# Reshaping a helical minibinder for a bacterial peroxiredoxin

We started with a 75-residue, three-helix minibinder lying against a bacterial thioredoxin-dependent peroxiredoxin. Every structure and binding effect here was computed, and however believable, none was measured.

Target sequence: MTSLSVGDKAPHFVLPSNDEQEISLLALGGSKIVLYFYPKDDTSGCTAEAINFSSLKADFDEESTILIGISPDSIASHKKFHQKHNLSITLLADESKEVLKSYDVWKEKSMFGKKYMGVVRTTFLIDEKGIIAQIWKPVTLKNHAQSVLKMVKSLKQ

Starting binder: PEESLTEIDYILREMPDDLGEFVDAVGDSLSPSKQKRVRYLFRQMQEAVQNPKGRAEQVRRLRRRLERLLQEPDD

The two are predicted to dock like this:
Amino acid sequence: MTSLSVGDKAPHFVLPSNDEQEISLLALGGSKIVLYFYPKDDTSGCTAEAINFSSLKADFDEESTILIGISPDSIASHKKFHQKHNLSITLLADESKEVLKSYDVWKEKSMFGKKYMGVVRTTFLIDEKGIIAQIWKPVTLKNHAQSVLKMVKSLKQ
Amino acid sequence: PEESLTEIDYILREMPDDLGEFVDAVGDSLSPSKQKRVRYLFRQMQEAVQNPKGRAEQVRRLRRRLERLLQEPDD
């Protein structure tokens, strides 16, 4: 799959959320979107990332910016993860990995000498017209949510 | 100092995430007995990450135990 760059149109998708609603990227036009891809619900770094983004949701709302997390976990997993940690952000289930592939984040990884397919932690900032304005790839978890908010604020006049 | 901080972030945040993903990806290819032991050690690691004291060392030890277990022949 061809990698994405700033200035590219964000690949379209429709995915089910933790609230069992279909979320269409095109239907969210008119807002900025932070779209972050993470490996697995209820793991250490993924949990910290989701909590940090949730804690800043009001600040992102002030910037007309919607927060969306995507992983290959099921809707049921997302519901449990969301409830367990009292998250306030939307989580989308991409069990087929088709959206992960279209965003070029479904990659071969290695652990203990064994190869497996997994998610490269990546965040996209998508502008109001559906154009990619910034990419963090790979994401370093330290202060990531705060760094994304700072970038969103820097885009206003 | 930055090298040490980066290692701690990896051990406590990034590695446990990748390990959870890995366990799901390879789990079905393991014998039922090894799968149970692998998932038990991973659960122990998740608890160790939440421990405010000594957790990096404990997580490193659990990672080594998992690595050894996964390198053993699956009888």

The binder's first helix made most of the contact. Its D17 hydrogen-bonded to target T43 and the backbone of S44, G45 and C46, and formed a salt bridge with target R121. Further along, binder D18 and E21 paired with target K109, and binder D24 with target K40. Binder L19 and F22 rested against target M111 and F112, while the third helix also leaned on F112.

At each step, a script edited the best design so far, which we will call the incumbent.

## Step 1: N51A and L70V

N51A and L70V together gave a better predicted binder, which became the incumbent. Binder position 51, in a loop, had no lasting contact with the target before or after. In the third helix, L70 had touched target F112, and the shorter, branched valine reached both F112 and K114. That may have been a snugger fit, though we cannot separate the two edits.

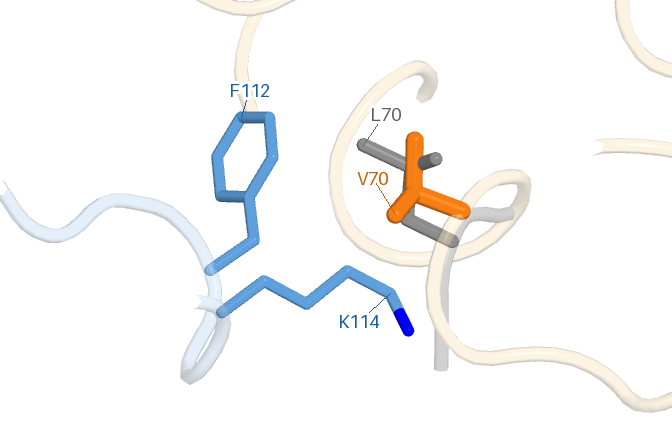
L70V beside target F112 and K114, with the old side chain gray, the new one orange and the target's residues blue. In every panel, a dashed line is a polar contact in that particular model; the description keeps to bonds found in a majority of the models.

## Step 2: Y10L and D17S

With Y10L and D17S, the design was predicted to bind worse, and the incumbent stayed. Binder position 10 was off the interface either way. Serine at 17 kept a hydrogen bond to target R121 but gave up the salt bridge and the bonds to target T43 through C46. A carboxylate suits backbone amides beside an arginine, and here nothing seemed to make up for its loss.

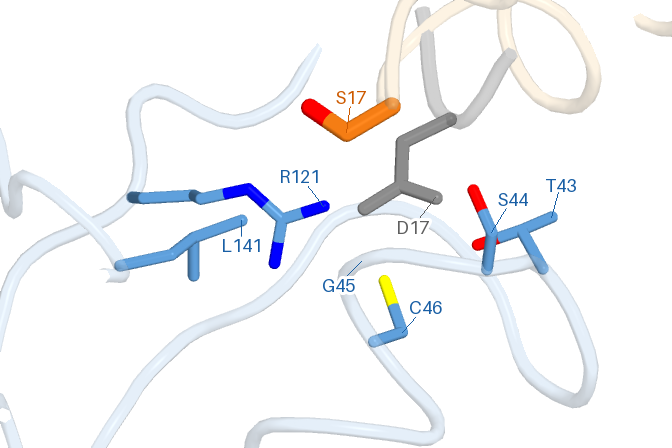
D17S with target T43, S44, G45, C46 and R121.

## Step 3: L12P, L19A, E21L and L66F

The combination of L12P, L19A, E21L and L66F was computed to be strongly unfavorable. No reliable binding pose emerged, so we can reason only from the old contacts. Leucine could not reproduce binder E21's salt bridge to target K109, alanine offered less surface to target M111 and F112, and proline may have disrupted the first helix. L66F also added bulk beside target F112.

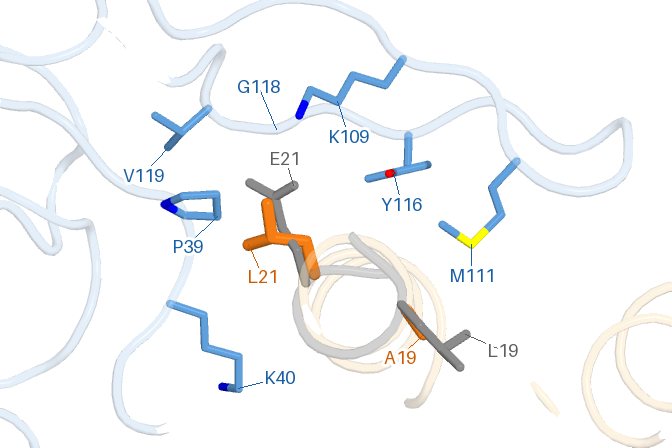
E21L and L19A with target K109, M111 and Y116.

## Step 4: L12F, R13S, E21D and E67D

Next came L12F, R13S, E21D and E67D, and a much poorer predicted binder. Aspartate at 21 still met target P39, Y116 and G118 and bonded to the V119 backbone, but it lost the K109 salt bridge, probably through being one carbon shorter. Binder F12 and S13 only grazed the region around target S44 and G45, while D67 stayed against target F112.

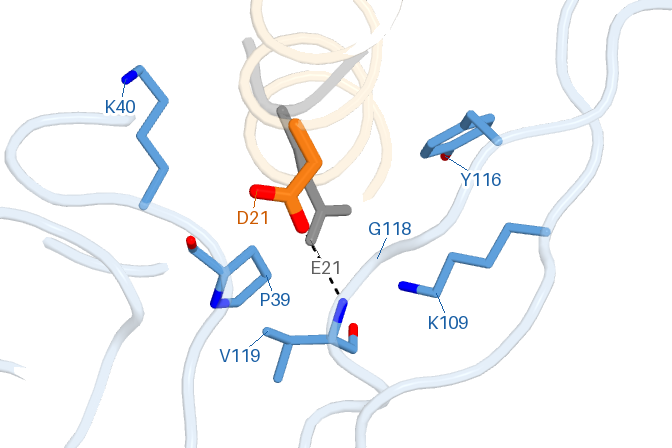
E21D among target P39, K109, Y116, G118 and V119.

## Step 5: D9N, E14T, F42Y and L66A

D9N, E14T, F42Y and L66A left predicted binding about the same, so the incumbent remained. Threonine at 14 let go of target L141, while binder N9 brushed target K142 and binder Y42 brushed target K40 and T43. Alanine at 66, in the third helix, still touched target F112, suggesting that a small nonpolar side chain could serve there.

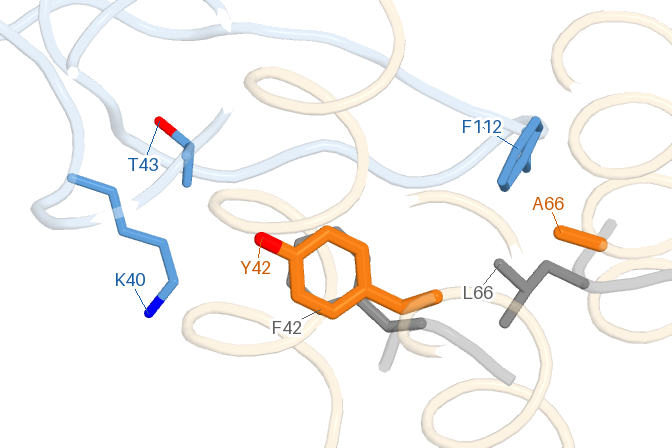
L66A and F42Y with target K40, T43 and F112.

## Step 6: E2M, D18E, L19I and F22E

The variant carrying E2M, D18E, L19I and F22E was predicted to bind far worse, with no trustworthy pose. Binder F22 had lain against target M111, F112, K114 and Y116, and a charged glutamate seems ill suited to that largely nonpolar surface. But the neighboring edits also altered contacts with target K109, M111 and F112, so the blame could be shared. Binder position 2 had been off the interface.

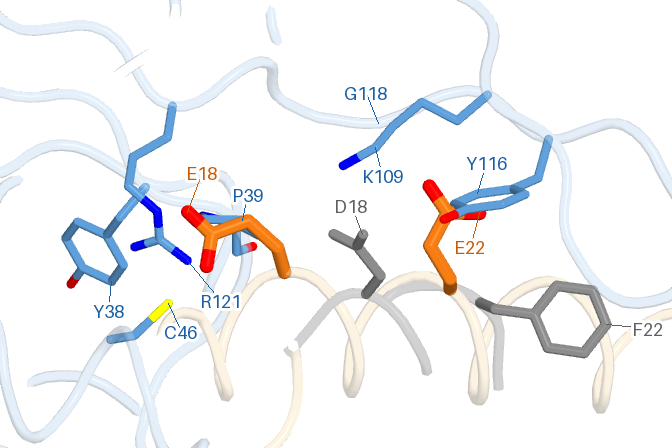
F22E and D18E near target K109, Y116 and R121, with the variant laid onto the earlier design's pose.

## Step 7: E2R and E14D

Pairing E2R with E14D was computed to be unfavorable. The binder's loop position 2 stayed clear of the target. At 14, the shorter acid exchanged contact with target L141 for a salt bridge to target R121, while binder L12, R13 and V49 lost contacts at target S44 and G45. Notice that gaining a salt bridge did not guarantee a better prediction.

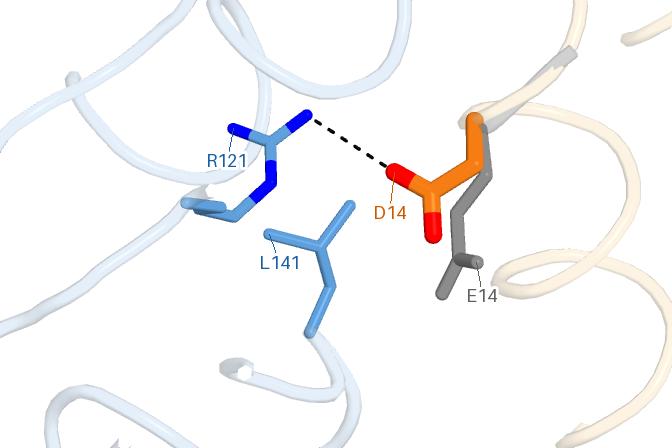
E14D with target R121 and L141.

## Step 8: E14D, E21K, V49A and R63E

E14D, E21K, V49A and R63E made a far poorer predicted binder, whose placement was uncertain. The likeliest culprit was the charge reversal at 21, which put a lysine where the binder had paired with target K109. Still, the other edits changed residues that had touched target L141, S44 and F112, respectively.

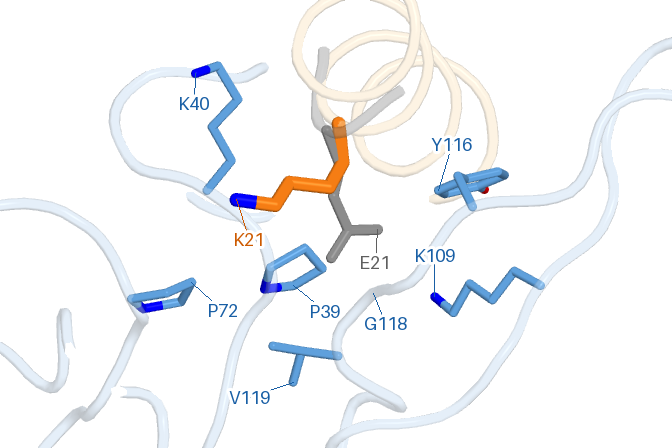
E21K with target P39, K40, K109 and Y116.

## Step 9: D18E and L66K

After D18E and L66K, the design was predicted to bind much worse. The pose shifted, and the longer acid at 18 merely skimmed target K109, M111 and Y116, losing the salt bridge. Lysine at 66 left target F112, perhaps because a charged group suited that nonpolar contact poorly. Binder I11 and M15 found target M111, but evidently did not compensate.

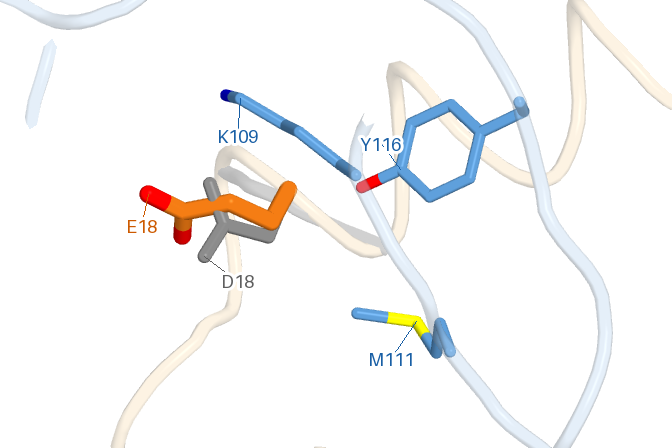
D18E with target K109, M111 and Y116.

## Step 10: L12H, E21V, E67S and Q71M

L12H, E21V, E67S and Q71M yielded a poorer predicted binder. Histidine at 12 hydrogen-bonded to target S44 and the G45 backbone, and binder S67 and M71 both touched target F112. Valine at 21, however, lay against target K40 and Y116 without the K109 salt bridge or the V119 backbone bond. Those losses plausibly outweighed what the histidine added.

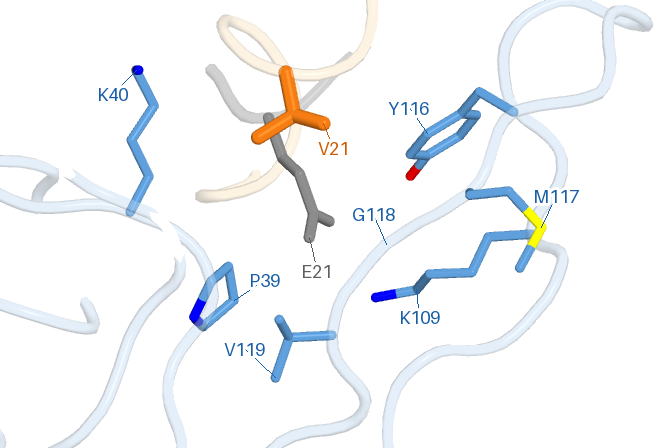
E21V with target K40, K109, Y116 and V119.

## Step 11: E21D, F22N, D24V and Q71S

Taken together, E21D, F22N, D24V and Q71S were computed to be highly unfavorable, and no dependable pose was found. These edits shortened the binder's acid facing target K109, removed its ring beside target M111 and F112, and took away its charge facing target K40. They also replaced the glutamine bonded to the target's F112 backbone. Any of these could have mattered.

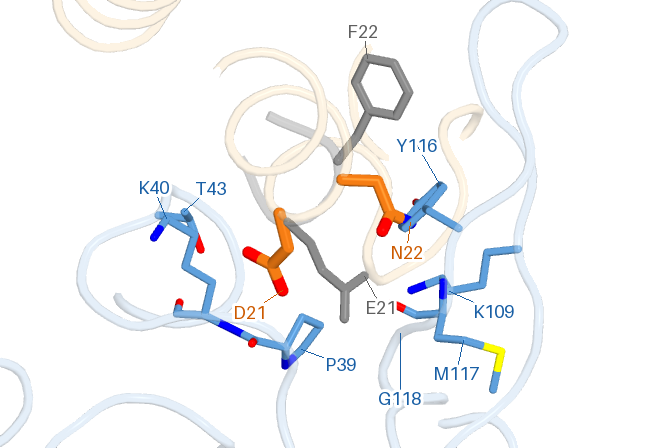
E21D and F22N near target K40, K109 and Y116, with the variant laid onto the earlier design's pose.

## Step 12: L12T, R13S, D17Y and E21V

A design with L12T, R13S, D17Y and E21V was predicted to bind far worse. Tyrosine at 17 pressed against target P39, T43, C46 and R121, but made none of the aspartate's polar bonds. Valine at 21 likewise kept only nonpolar contact, with target P39 and Y116, and binder T12 and S13 hardly reached target S44. Bulk was apparently no substitute for well-placed acids.

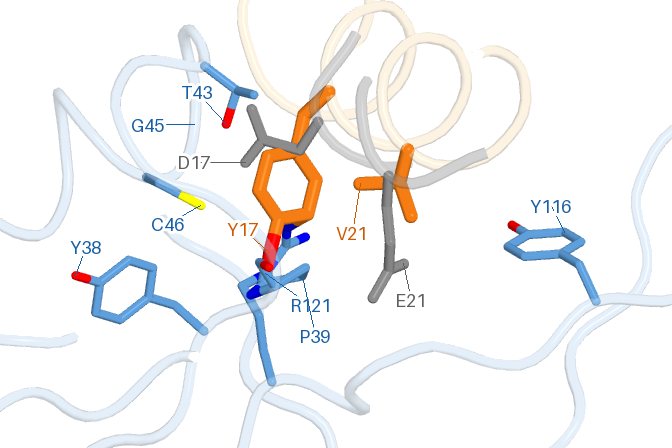
D17Y and E21V with target P39, T43, C46, Y116 and R121.

## Step 13: E2F, L19V, G20A and Q71R

With E2F, L19V, G20A and Q71R, the design was predicted to bind better and took over as incumbent. Valine at 19 kept target M111 and F112, and alanine at 20 settled against target K40, which glycine had only grazed. Binder M15 gained target M111 and F112, and binder V26 gained target K114.

Binder F2 and R71 made no steady contact, and hydrogen bonds to the target's D42, S44 and F112 were lost. Broader nonpolar contact, and alanine's preference for helices, may explain the net gain, but no edit was tested alone.

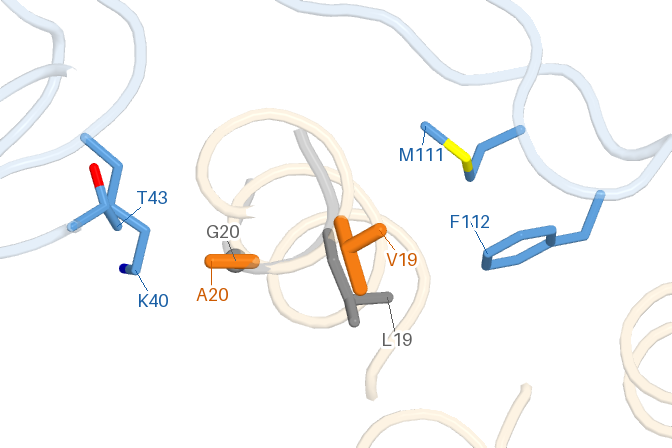
L19V and G20A with target K40, T43, M111 and F112.

## Step 14: E3L and Q46K

E3L and Q46K produced a much poorer predicted binder. Neither binder position, one in a loop and one in the second helix, held the target before or after. Elsewhere, binder E14 lost target L141 and binder M15 lost target M111 and F112, while binder F42, M45 and R63 met target F112. The contacts do not tell us why these edits caused that rearrangement.

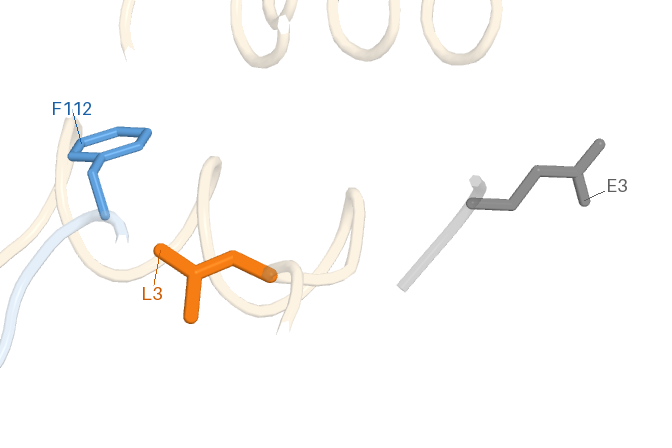
E3L and target F112, with the old binder laid onto the new pose.

## Step 15: P16K, D17E, D18N and F22P

The set P16K, D17E, D18N and F22P was computed to be very unfavorable, leaving no credible pose. It put lysine near target S44, lengthened the acid fitted against target T43 through C46, and neutralized a partner of target K109. Proline at 22 both removed the aromatic ring and risked bending the first helix.

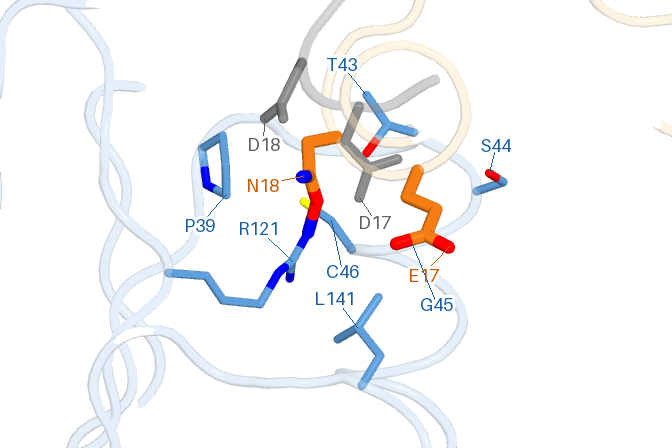
D17E and D18N with target T43, S44, G45, C46 and R121.

## Step 16: P16Q and D17S

With P16Q and D17S, the design was predicted to bind about as well as the incumbent, which stayed. Serine at 17 lost the salt bridge to target R121, but this time bonded to target T43 and the G45 and C46 backbone. Glutamine at 16 added hydrogen bonds to target S44, and binder Y10 engaged target N52 and L141, although binder M15 and D18 lost contacts. Compared with step 2, the new bonds may have covered for the missing aspartate.

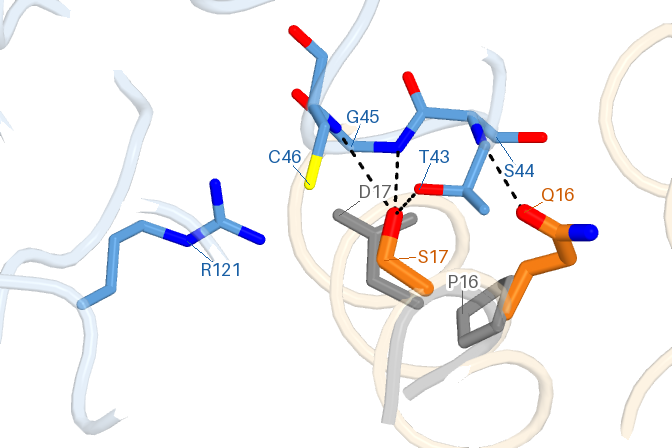
D17S and P16Q with target T43, S44, G45, C46 and R121.

## Step 17: E14L, D24Y, S29K and L66N

E14L, D24Y, S29K and L66N gave a far poorer predicted binder that could not be placed reliably. The new side chains could not repeat binder E14's hydrogen bond to the target's L141 backbone or D24's salt bridge to target K40. S29K put a positive charge near target K114, and L66N a polar group beside target F112. Their separate effects remained unknown.

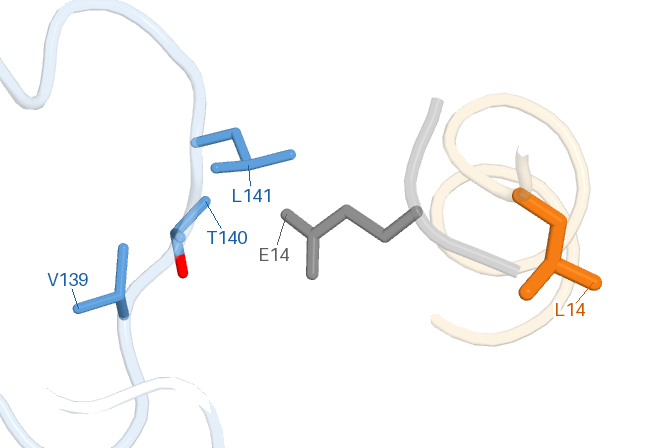
E14L near target V139, T140 and L141, with the variant laid onto the earlier design's pose.

## What this target wants

The best design came from step 13 and carried E2F, L19V, G20A, N51A, L70V and Q71R. It was a far better predicted binder than the start, with a confidently modelled interface.

Final binder: PFESLTEIDYILREMPDDVAEFVDAVGDSLSPSKQKRVRYLFRQMQEAVQAPKGRAEQVRRLRRRLERLVREPDD

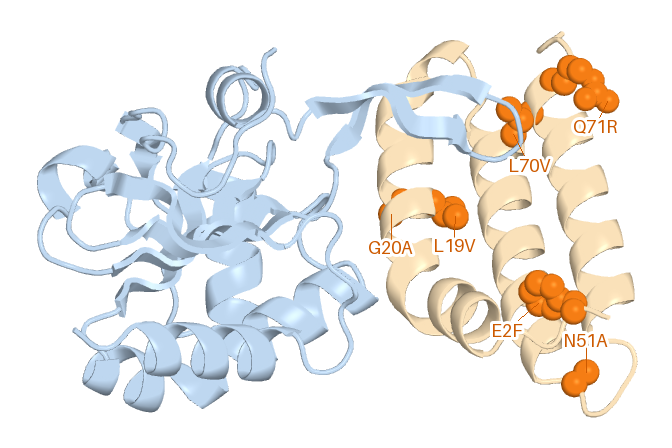
The whole final complex, with the target pale blue, the binder pale orange and side chains that differ from the start as orange spheres.

The predictions favored a first helix presenting acids of the right length: D17 toward target T43 through C46 and R121, D18 and E21 toward target K109, and D24 toward target K40. Every variant that changed binder position 18, 21 or 24 was predicted to bind worse, though always alongside other edits. Serine at 17 broke even only in company with glutamine at 16.

They also favored nonpolar cover over target M111, F112, K114 and Y116. The binder supplied it with aromatic F22, surrounded by M15, V19, A25 and V26, and with L66 and V70 from the third helix. A small alanine at 20 fitted against target K40.

The predictions argued against resizing or reversing the acids facing target K109, putting polar side chains at binder positions 22 or 66, and adding prolines to the first helix. Since these edits came in groups, the overall pattern is firmer than the verdict on any one residue.